# Mutating a minibinder against a DUF2294 family protein

The target was a DUF2294 family protein from Actinomycetota.

Target sequence: MPDRHHSSQQSIASEIAALYKSHYGRGPTSVAVHVVPGAVVCILEDVNSPTQASLLRYGAVDVADATHQRLQIGMADEMRSIVERAVGRPVRVYVPGFNAEDGATTDTFLLDPEEFPA

Starting binder: MSEEEEDRLVEAIIMLLIRALKGDKKEREKIIRILERLEKIYKGKKDRRIKIFLKVFLDILRKR

The predicted pose of the binder on its target:
Amino acid sequence: MPDRHHSSQQSIASEIAALYKSHYGRGPTSVAVHVVPGAVVCILEDVNSPTQASLLRYGAVDVADATHQRLQIGMADEMRSIVERAVGRPVRVYVPGFNAEDGATTDTFLLDPEEFPA
Amino acid sequence: MSEEEEDRLVEAIIMLLIRALKGDKKEREKIIRILERLEKIYKGKKDRRIKIFLKVFLDILRKR
């Protein structure tokens, strides 16, 4: 059985991929989740929809970027809930990242500071 | 590069991103320069995933 971080990473990856699939009609080819001190960062590859691929083909990179970022913002509350359930800590800030040319998406969730008795 | 080495590098790059997001303008600019040097180092290498994520992270920081 996976350890505590591995299990959280798997659930975040699975649920976020499903969320993207529900809006794009297909899932990313790769989802990597990194749980580090103070943040969770999800890195997704090949998330371009056929429409975004067409926009890129015709040189409308800014429209492809903006459209994707608006969808990320629209999904933000659902993604925050996925992360919060998995790690048991509140998400303080959500920072979207996207590069349309590579079809690469990052979803960065800054967590509240931990207090350490030591 | 092994998978373990790639993961360590990716997590180090993530920590730089987090510091830049939490830092002031001077710290963000310093970290942008570090990431730009990393992007240059990896431009001729086969580490596609690292190159892609550096590009996305720089795009995030440059928009601020």
């Amino acid at each position: 059985m996976p350890d505590r971080h591995h299990s959280s990473q798997q659930s975040i990856a699975s649920e976020i991929a499903a969320l993207y699939k529900s809006h794009y009609g297909r899932g990313p080819t790769s989802v990597a989740v990194h749980v580090v001190p103070g943040a969770v960062v999800c890195i997704l590859e090949d998330v371009n929809s056929p429409t975004q691929a067409s926009l890129l083909r015709y040189g409308a990179v800014d429209v492809a970027d903006a459209t994707h970022q608006r969808l990320q913002i629209g999904m933000a509350d659902e993604m925050r809930s996925i992360v919060e359930r998995a790690v048991g800590r509140p998400v303080r800030v959500y920072v979207p990242g996207f590069n349309a040319e590579d079809g690469a998406t990052t979803d960065t969730f800054l967590l509240d500071p931990e207090e350490f008795p030591a | 590069m092994s998978e373990e080495e790639e993961d360590r590098l990716v997590e180090a790059i993530i920590m730089l991103l987090i510091r830049a997001l939490k830092g002031d303008k001077k710290e963000r600019e310093k970290i942008i320069r570090i990431l730009e040097r990393l992007e240059k180092i990896y431009k001729g290498k086969k580490d596609r995933r690292i190159k892609i994520f550096l590009k996305v992270f720089l795009d995030i920081l440059r928009k601020r």

All structures here were computed, and every binding outcome is a prediction drawn from a modeled interface, not a measurement.

## 1. I14->Y/F57->L

The binder's I14, in helix 1, lay against the target's H34, V36 and V41, while F57, in helix 3, touched target T106. The pair was flagged for a large predicted affinity loss. No reliable complex emerged. Tyrosine may have been too big for the isoleucine's spot, though either mutation could be responsible.

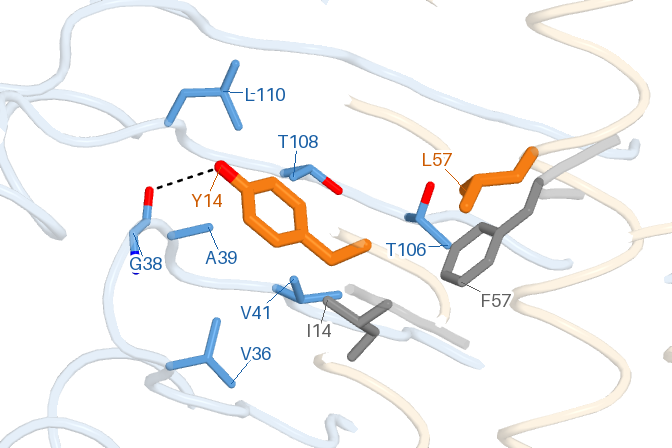
I14->Y/F57->L near target V36, V41 and T106, with old side chains gray, new ones orange and target residues blue. In every panel, a dashed line is a polar contact in that particular model; a bond that most other predictions lack is treated as absent in the text.

## 2. I60->F

I60, in helix 3, rested on the target's G97. The mutant should bind far less avidly than the running best. It could not be placed with confidence, perhaps because a phenyl ring fitted poorly against that strand.

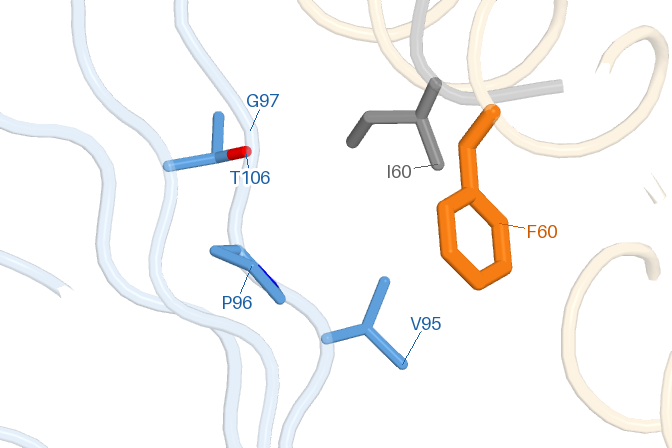
I60->F beside target V95, P96 and G97.

## 3. F57->M

With methionine replacing F57 against the target's T106, predicted binding was about the same. M57 kept that contact, so the aromatic ring seemed dispensable, casting more suspicion on I14->Y in the first mutant.

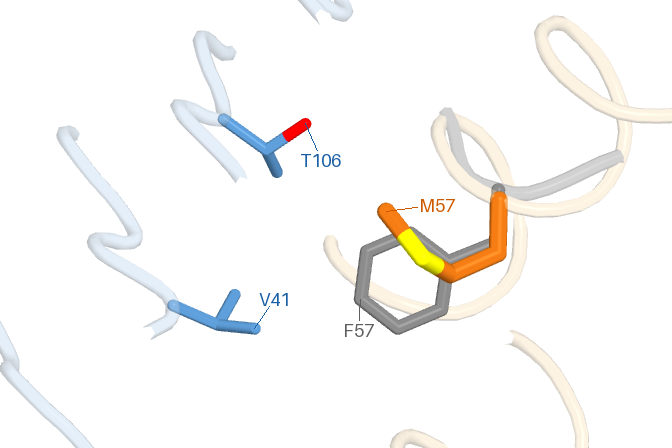
F57->M beside target V41 and T106.

## 4. L17->I

L17, in helix 1, only grazed the target's T108. Per the model, isoleucine probably left recognition intact. I17 made no lasting target contact, but there had been little to lose.

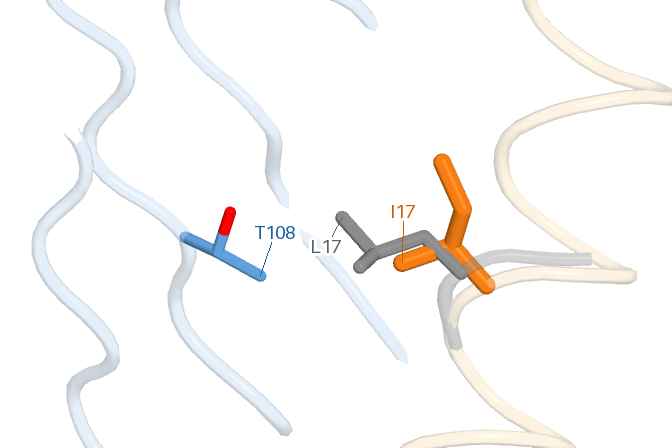
L17->I beside target T108.

## 5. L21->Q

L21, further along helix 1, leaned on the target's V95. The glutamine variant was predicted to be a compromised binder. Q21 met target L110 instead, and a polar amide probably suited this greasy patch less well than leucine.

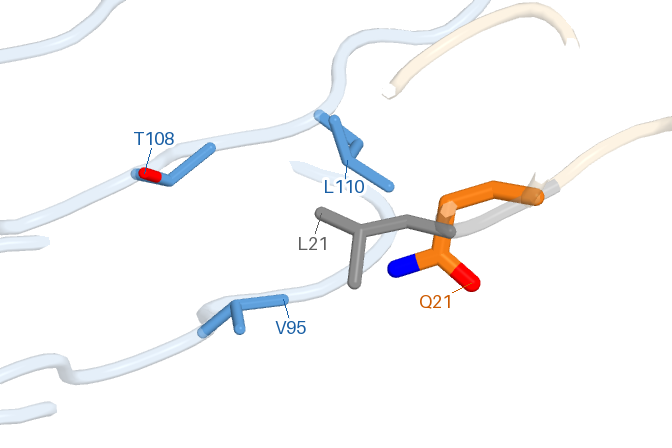
L21->Q among target V95, T108 and L110.

## 6. V56->H

V56, in helix 3, touched the target's G97 and T106. If it became histidine, binding would probably be greatly improved. H56 nestled against target F98, N99, A104, T105 and T106, and hydrogen-bonded to D102 and T106. A ring that both packs and makes polar bonds apparently outweighed contacts lost by the binder's K55, F57 and I60. This mutant became the running best.

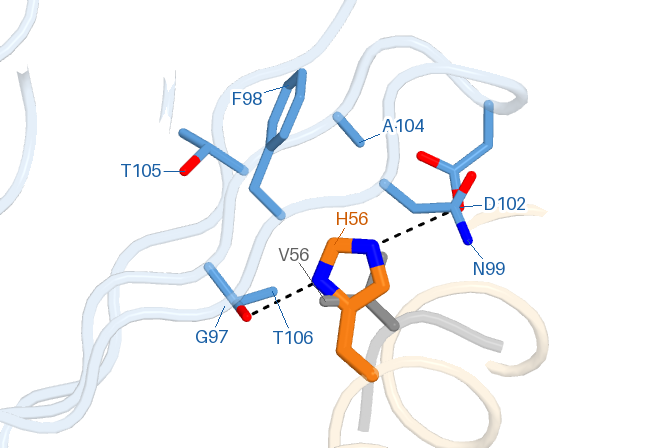
V56->H among target F98, N99, D102, A104 and T106.

## 7. L17->F/I18->V

L17 skimmed the target's T108, and its neighbor I18 sat on target A39. The flag here was a possible affinity gain. F17 settled onto T108, while V18 and the binder's L21 met target L110. The larger and smaller side chains may together have fitted the sheet better, though their shares could not be separated. Both were carried forward.

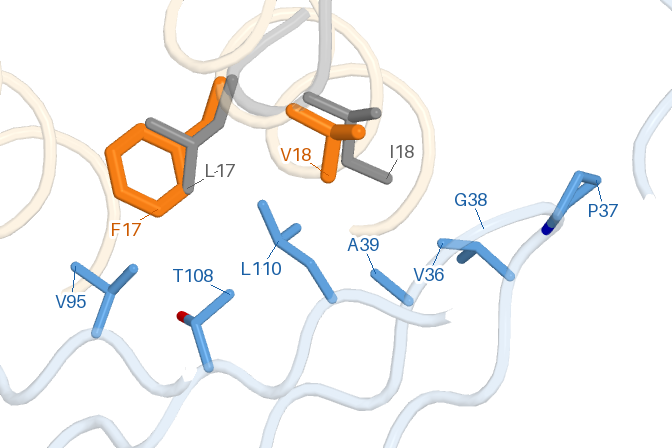
L17->F/I18->V near target A39, T108 and L110.

## 8. V18->W/H56->V

V18 touched the target's L110, and H56 held the hydrogen bonds to target D102 and T106. This mutant should bind much less avidly than the running best. It gave no trustworthy pose. Undoing the histidine probably hurt, and tryptophan may have added crowding.

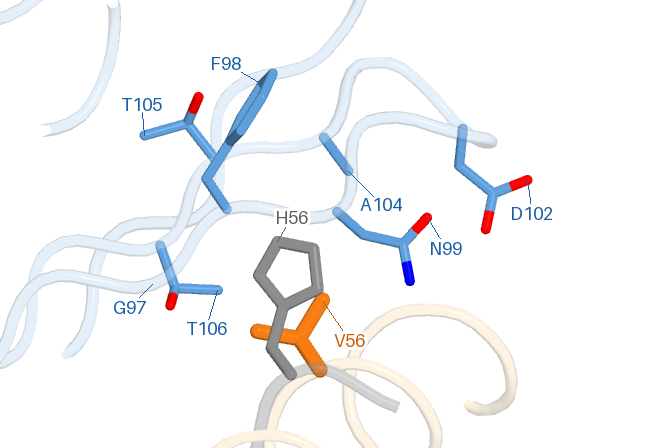
H56->V among target N99, D102 and T106.

## 9. V10->T/R48->Q

V10, in helix 1, lay on the target's H34. R48, in helix 3, formed a salt bridge with target E45 and a hydrogen bond to the backbone of D102. With both mutations, predicted binding was far weaker. T10 hardly reached H34 and Q48 lost steady contact, although the binder's R49 took over the salt bridge. That substitution hints that the loosening around H34 mattered more.

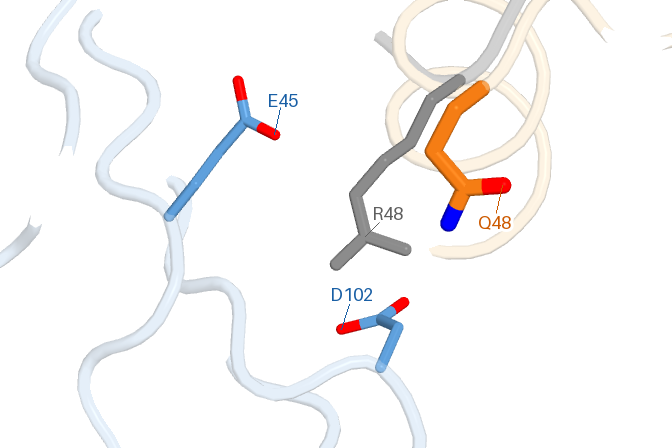
R48->Q near target E45 and D102.

## 10. V10->I/F53->Y

V10 again started on the target's H34, while F53, in helix 3, covered target H34, V41, I43 and T106. Per the model, the pair probably impaired recognition. Y53 hydrogen-bonded to H34 but left V41 and T106, and I10 only brushed H34. The new bond evidently did not repay the lost packing.

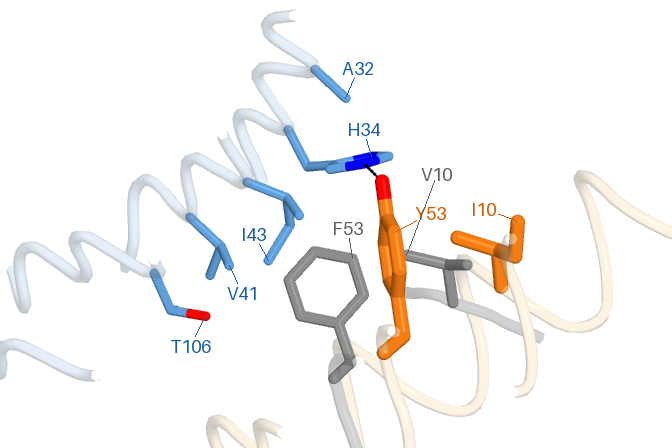
V10->I/F53->Y near target H34, V41 and I43.

## 11. V18->E/I60->M

V18 rested on the target's L110, and I60 now on target V95. The variant was modeled as a poorer binder. Both contacts survived and E18 gained a salt bridge to target R92, but the binder's I14 lost target H34 and V36. A charge beside hydrophobic residues may have shifted helix 1, though M60 could also have contributed.

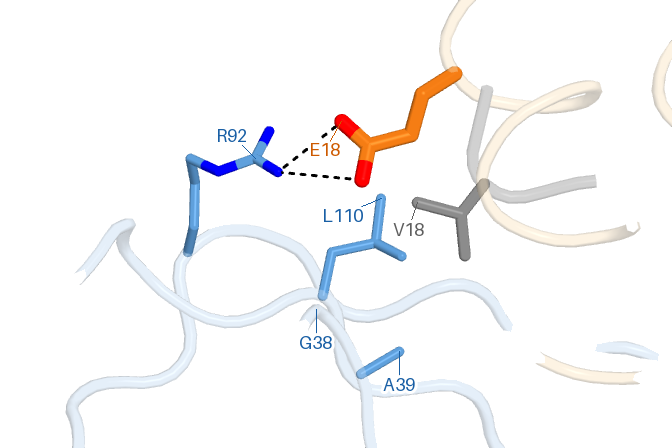
V18->E near target A39, R92 and L110.

## 12. R49->L/H56->I

R49, in helix 3, lay against the target's I43, and H56 bonded to target D102 and T106. If both were changed, binding would probably be badly compromised. L49 moved to target E45. I56 kept much of the histidine's packing but could not form its hydrogen bonds, a likely cause of the drop.

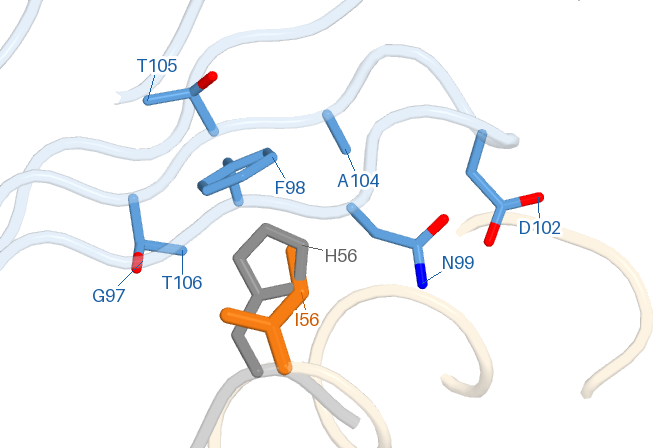
H56->I among target N99, D102 and T106.

## 13. E11->T/I60->H

E11, in helix 1, touched the target's V36, and I60 touched target V95. The pair was flagged as a possible no-op for affinity. T11 drew back from V36, while H60 stayed on V95. This tolerated ring suggested that size alone did not explain the earlier I60->F result.

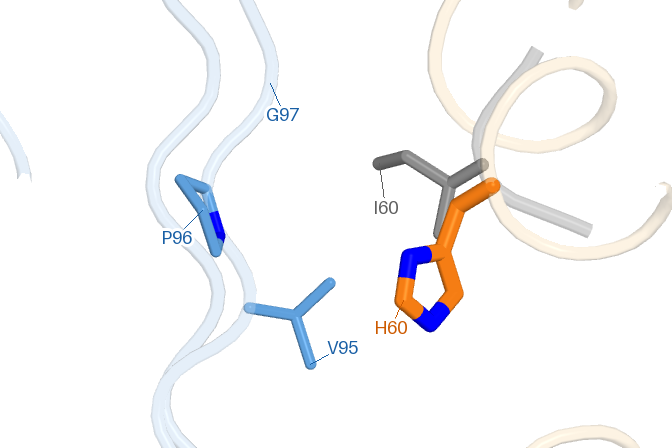
I60->H beside target V95, P96 and G97.

## 14. R49->K/H56->I

The starting contacts were again R49 on the target's I43 and H56 bonded to target D102 and T106. This mutant should bind less avidly than the running best. K49 made a salt bridge with target E45, which may have softened the loss compared with leucine, but I56 still lacked the hydrogen bonds.

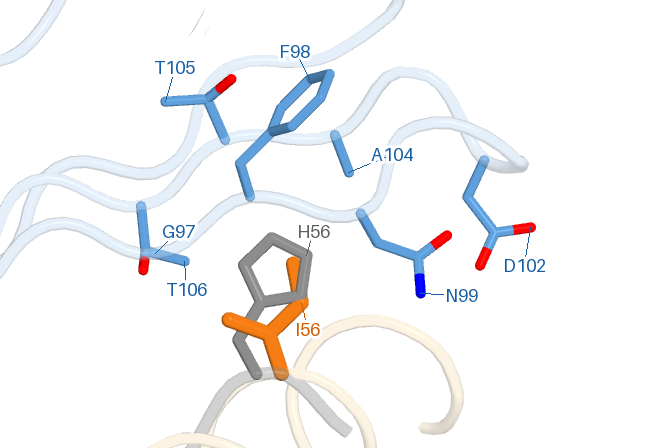
H56->I near target G97, D102, A104 and T106.

## 15. K22->M/R49->V

K22, in helix 1, barely reached the target's R92, and R49 lay on target I43. With both replaced, expected binding was about the same. The new side chains made only glancing contacts. Arginine at 49 thus looked optional, pointing to H56->I as the main liability in the earlier pairs.

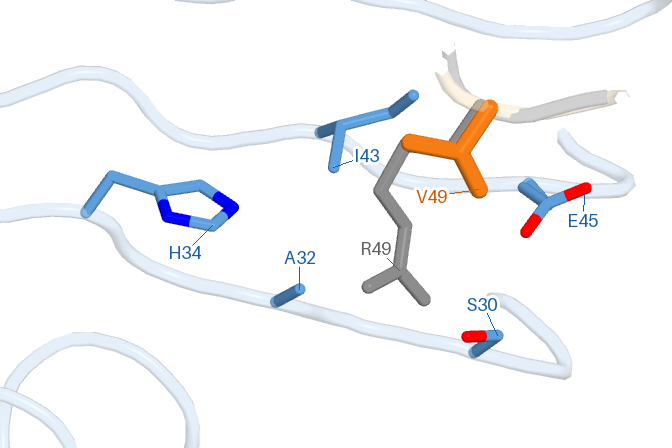
R49->V near target H34, I43 and E45.

## 16. F53->I/K55->R

F53 spanned the target's H34, V41, I43 and T106, and K55, also in helix 3, touched target N99. Per the model, this pair probably enhanced recognition. I53 kept only I43, while R55 added a hydrogen bond to N99. The binder's D7 and E11 also engaged target H34, perhaps because removing the ring made room. Neither mutation was tested alone, and both joined the running best.

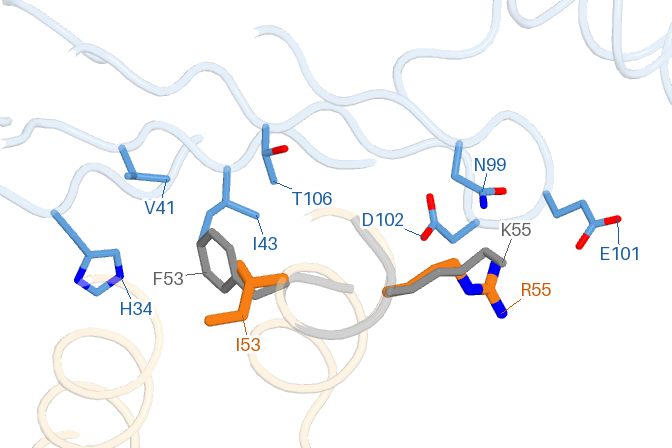
F53->I/K55->R near target H34, I43 and N99.

## 17. E11->K/I60->E

E11 now hydrogen-bonded to the target's H34 and touched V36, while I60 sat on target V95. The variant was predicted to be equivalent to the running best. K11 kept only V36, and E60 stayed on V95. Both sites seemed to accept charge, and the E11 hydrogen bond looked expendable.

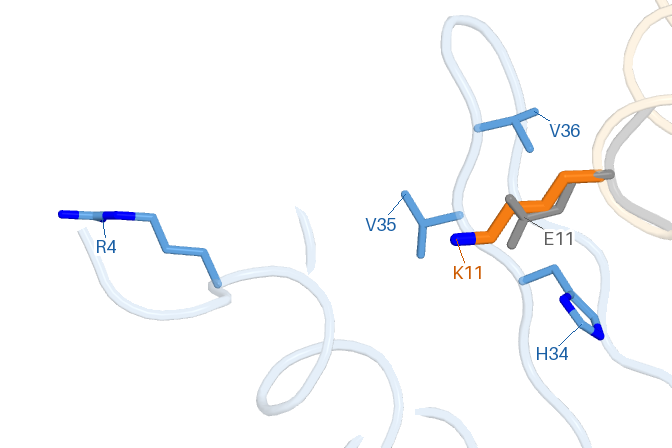
E11->K near target H34 and V36.

## 18. D7->E/I52->M

D7, early in helix 1, touched the target's H34, and I52, in helix 3, touched target E45 and A104. If both were changed, binding would probably be severely compromised. M52 additionally reached target D102, but E7 scarcely met H34, and the binder's V10 and E11 lost it. Either longer side chain may have pushed helix 1 out of position.

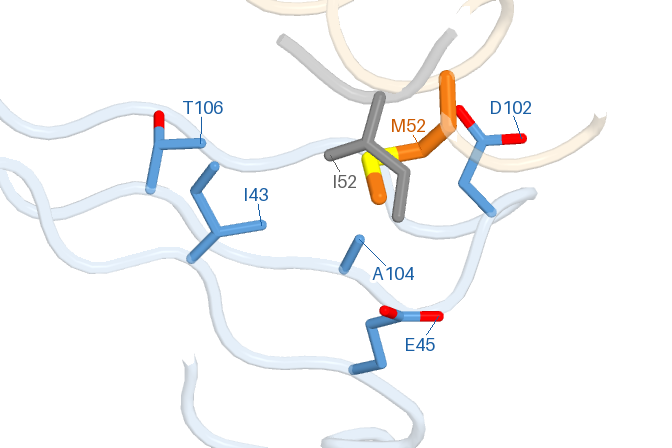
I52->M near target E45, D102 and A104.

## 19. R48->E

R48 formed a salt bridge with the target's E45. Reversing its charge was flagged as probably neutral for affinity. E48 only skimmed E45, so the bridge apparently contributed little. That made V10->T the likelier cause of the drop in mutant 9.

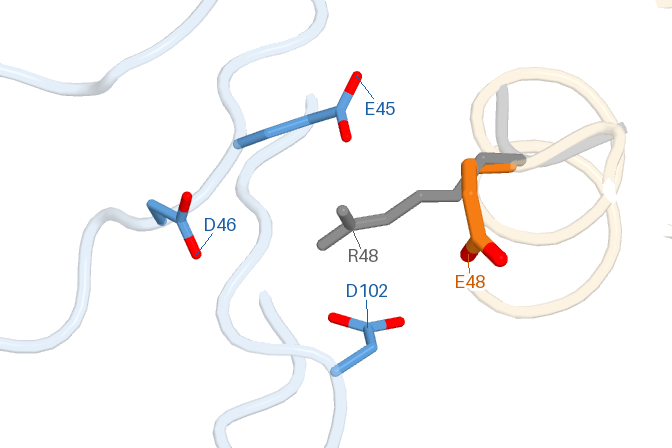
R48->E near target E45, D46 and D102.

## The final design

The best design overall was mutant 16, carrying L17->F/I18->V/F53->I/K55->R/V56->H. It was predicted to bind far better than the starting binder, with a confidently modeled interface.

Final binder: MSEEEEDRLVEAIIMLFVRALKGDKKEREKIIRILERLEKIYKGKKDRRIKIILRHFLDILRKR

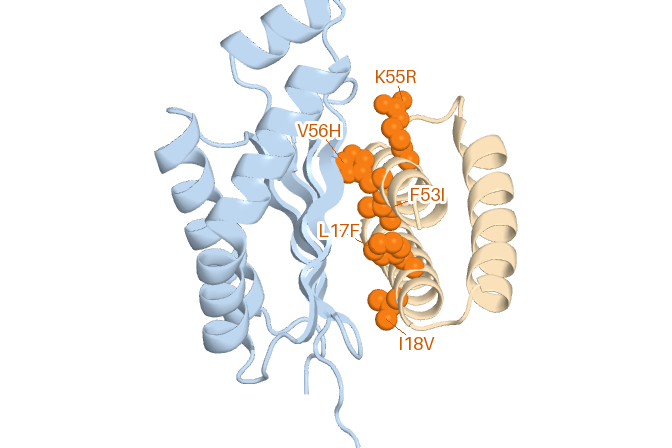
The final complex, with the target pale blue, the binder pale orange and the mutated side chains as orange spheres.

## What this target wants

Above all, the predictions favored histidine at binder position 56, packing around the target's F98, N99 and A104 while hydrogen-bonding to D102 and T106. Every mutant that replaced it with an aliphatic residue fell back. Nearby, they favored I53 on target I43 together with R55 bonded to target N99.

Along helix 1, they favored hydrophobic packing on the target's sheet: V10 and I14 around target H34, V36 and V41, the F17 and V18 pair on target T108 and L110, and leucine at 21. Binder positions 11, 22, 48, 49 and 57 each tolerated some substitution, and 60 accepted histidine or glutamate.

On their own, glutamine at 21 and phenylalanine at 60 were disfavored. Judging only from paired mutations, the predictions also argued against changing V10, a large aromatic at 14 or 18, glutamate at 18, tyrosine at 53, and lengthening D7 and I52 together. New salt bridges did not rescue mutants that lost their packing or the bonds of H56.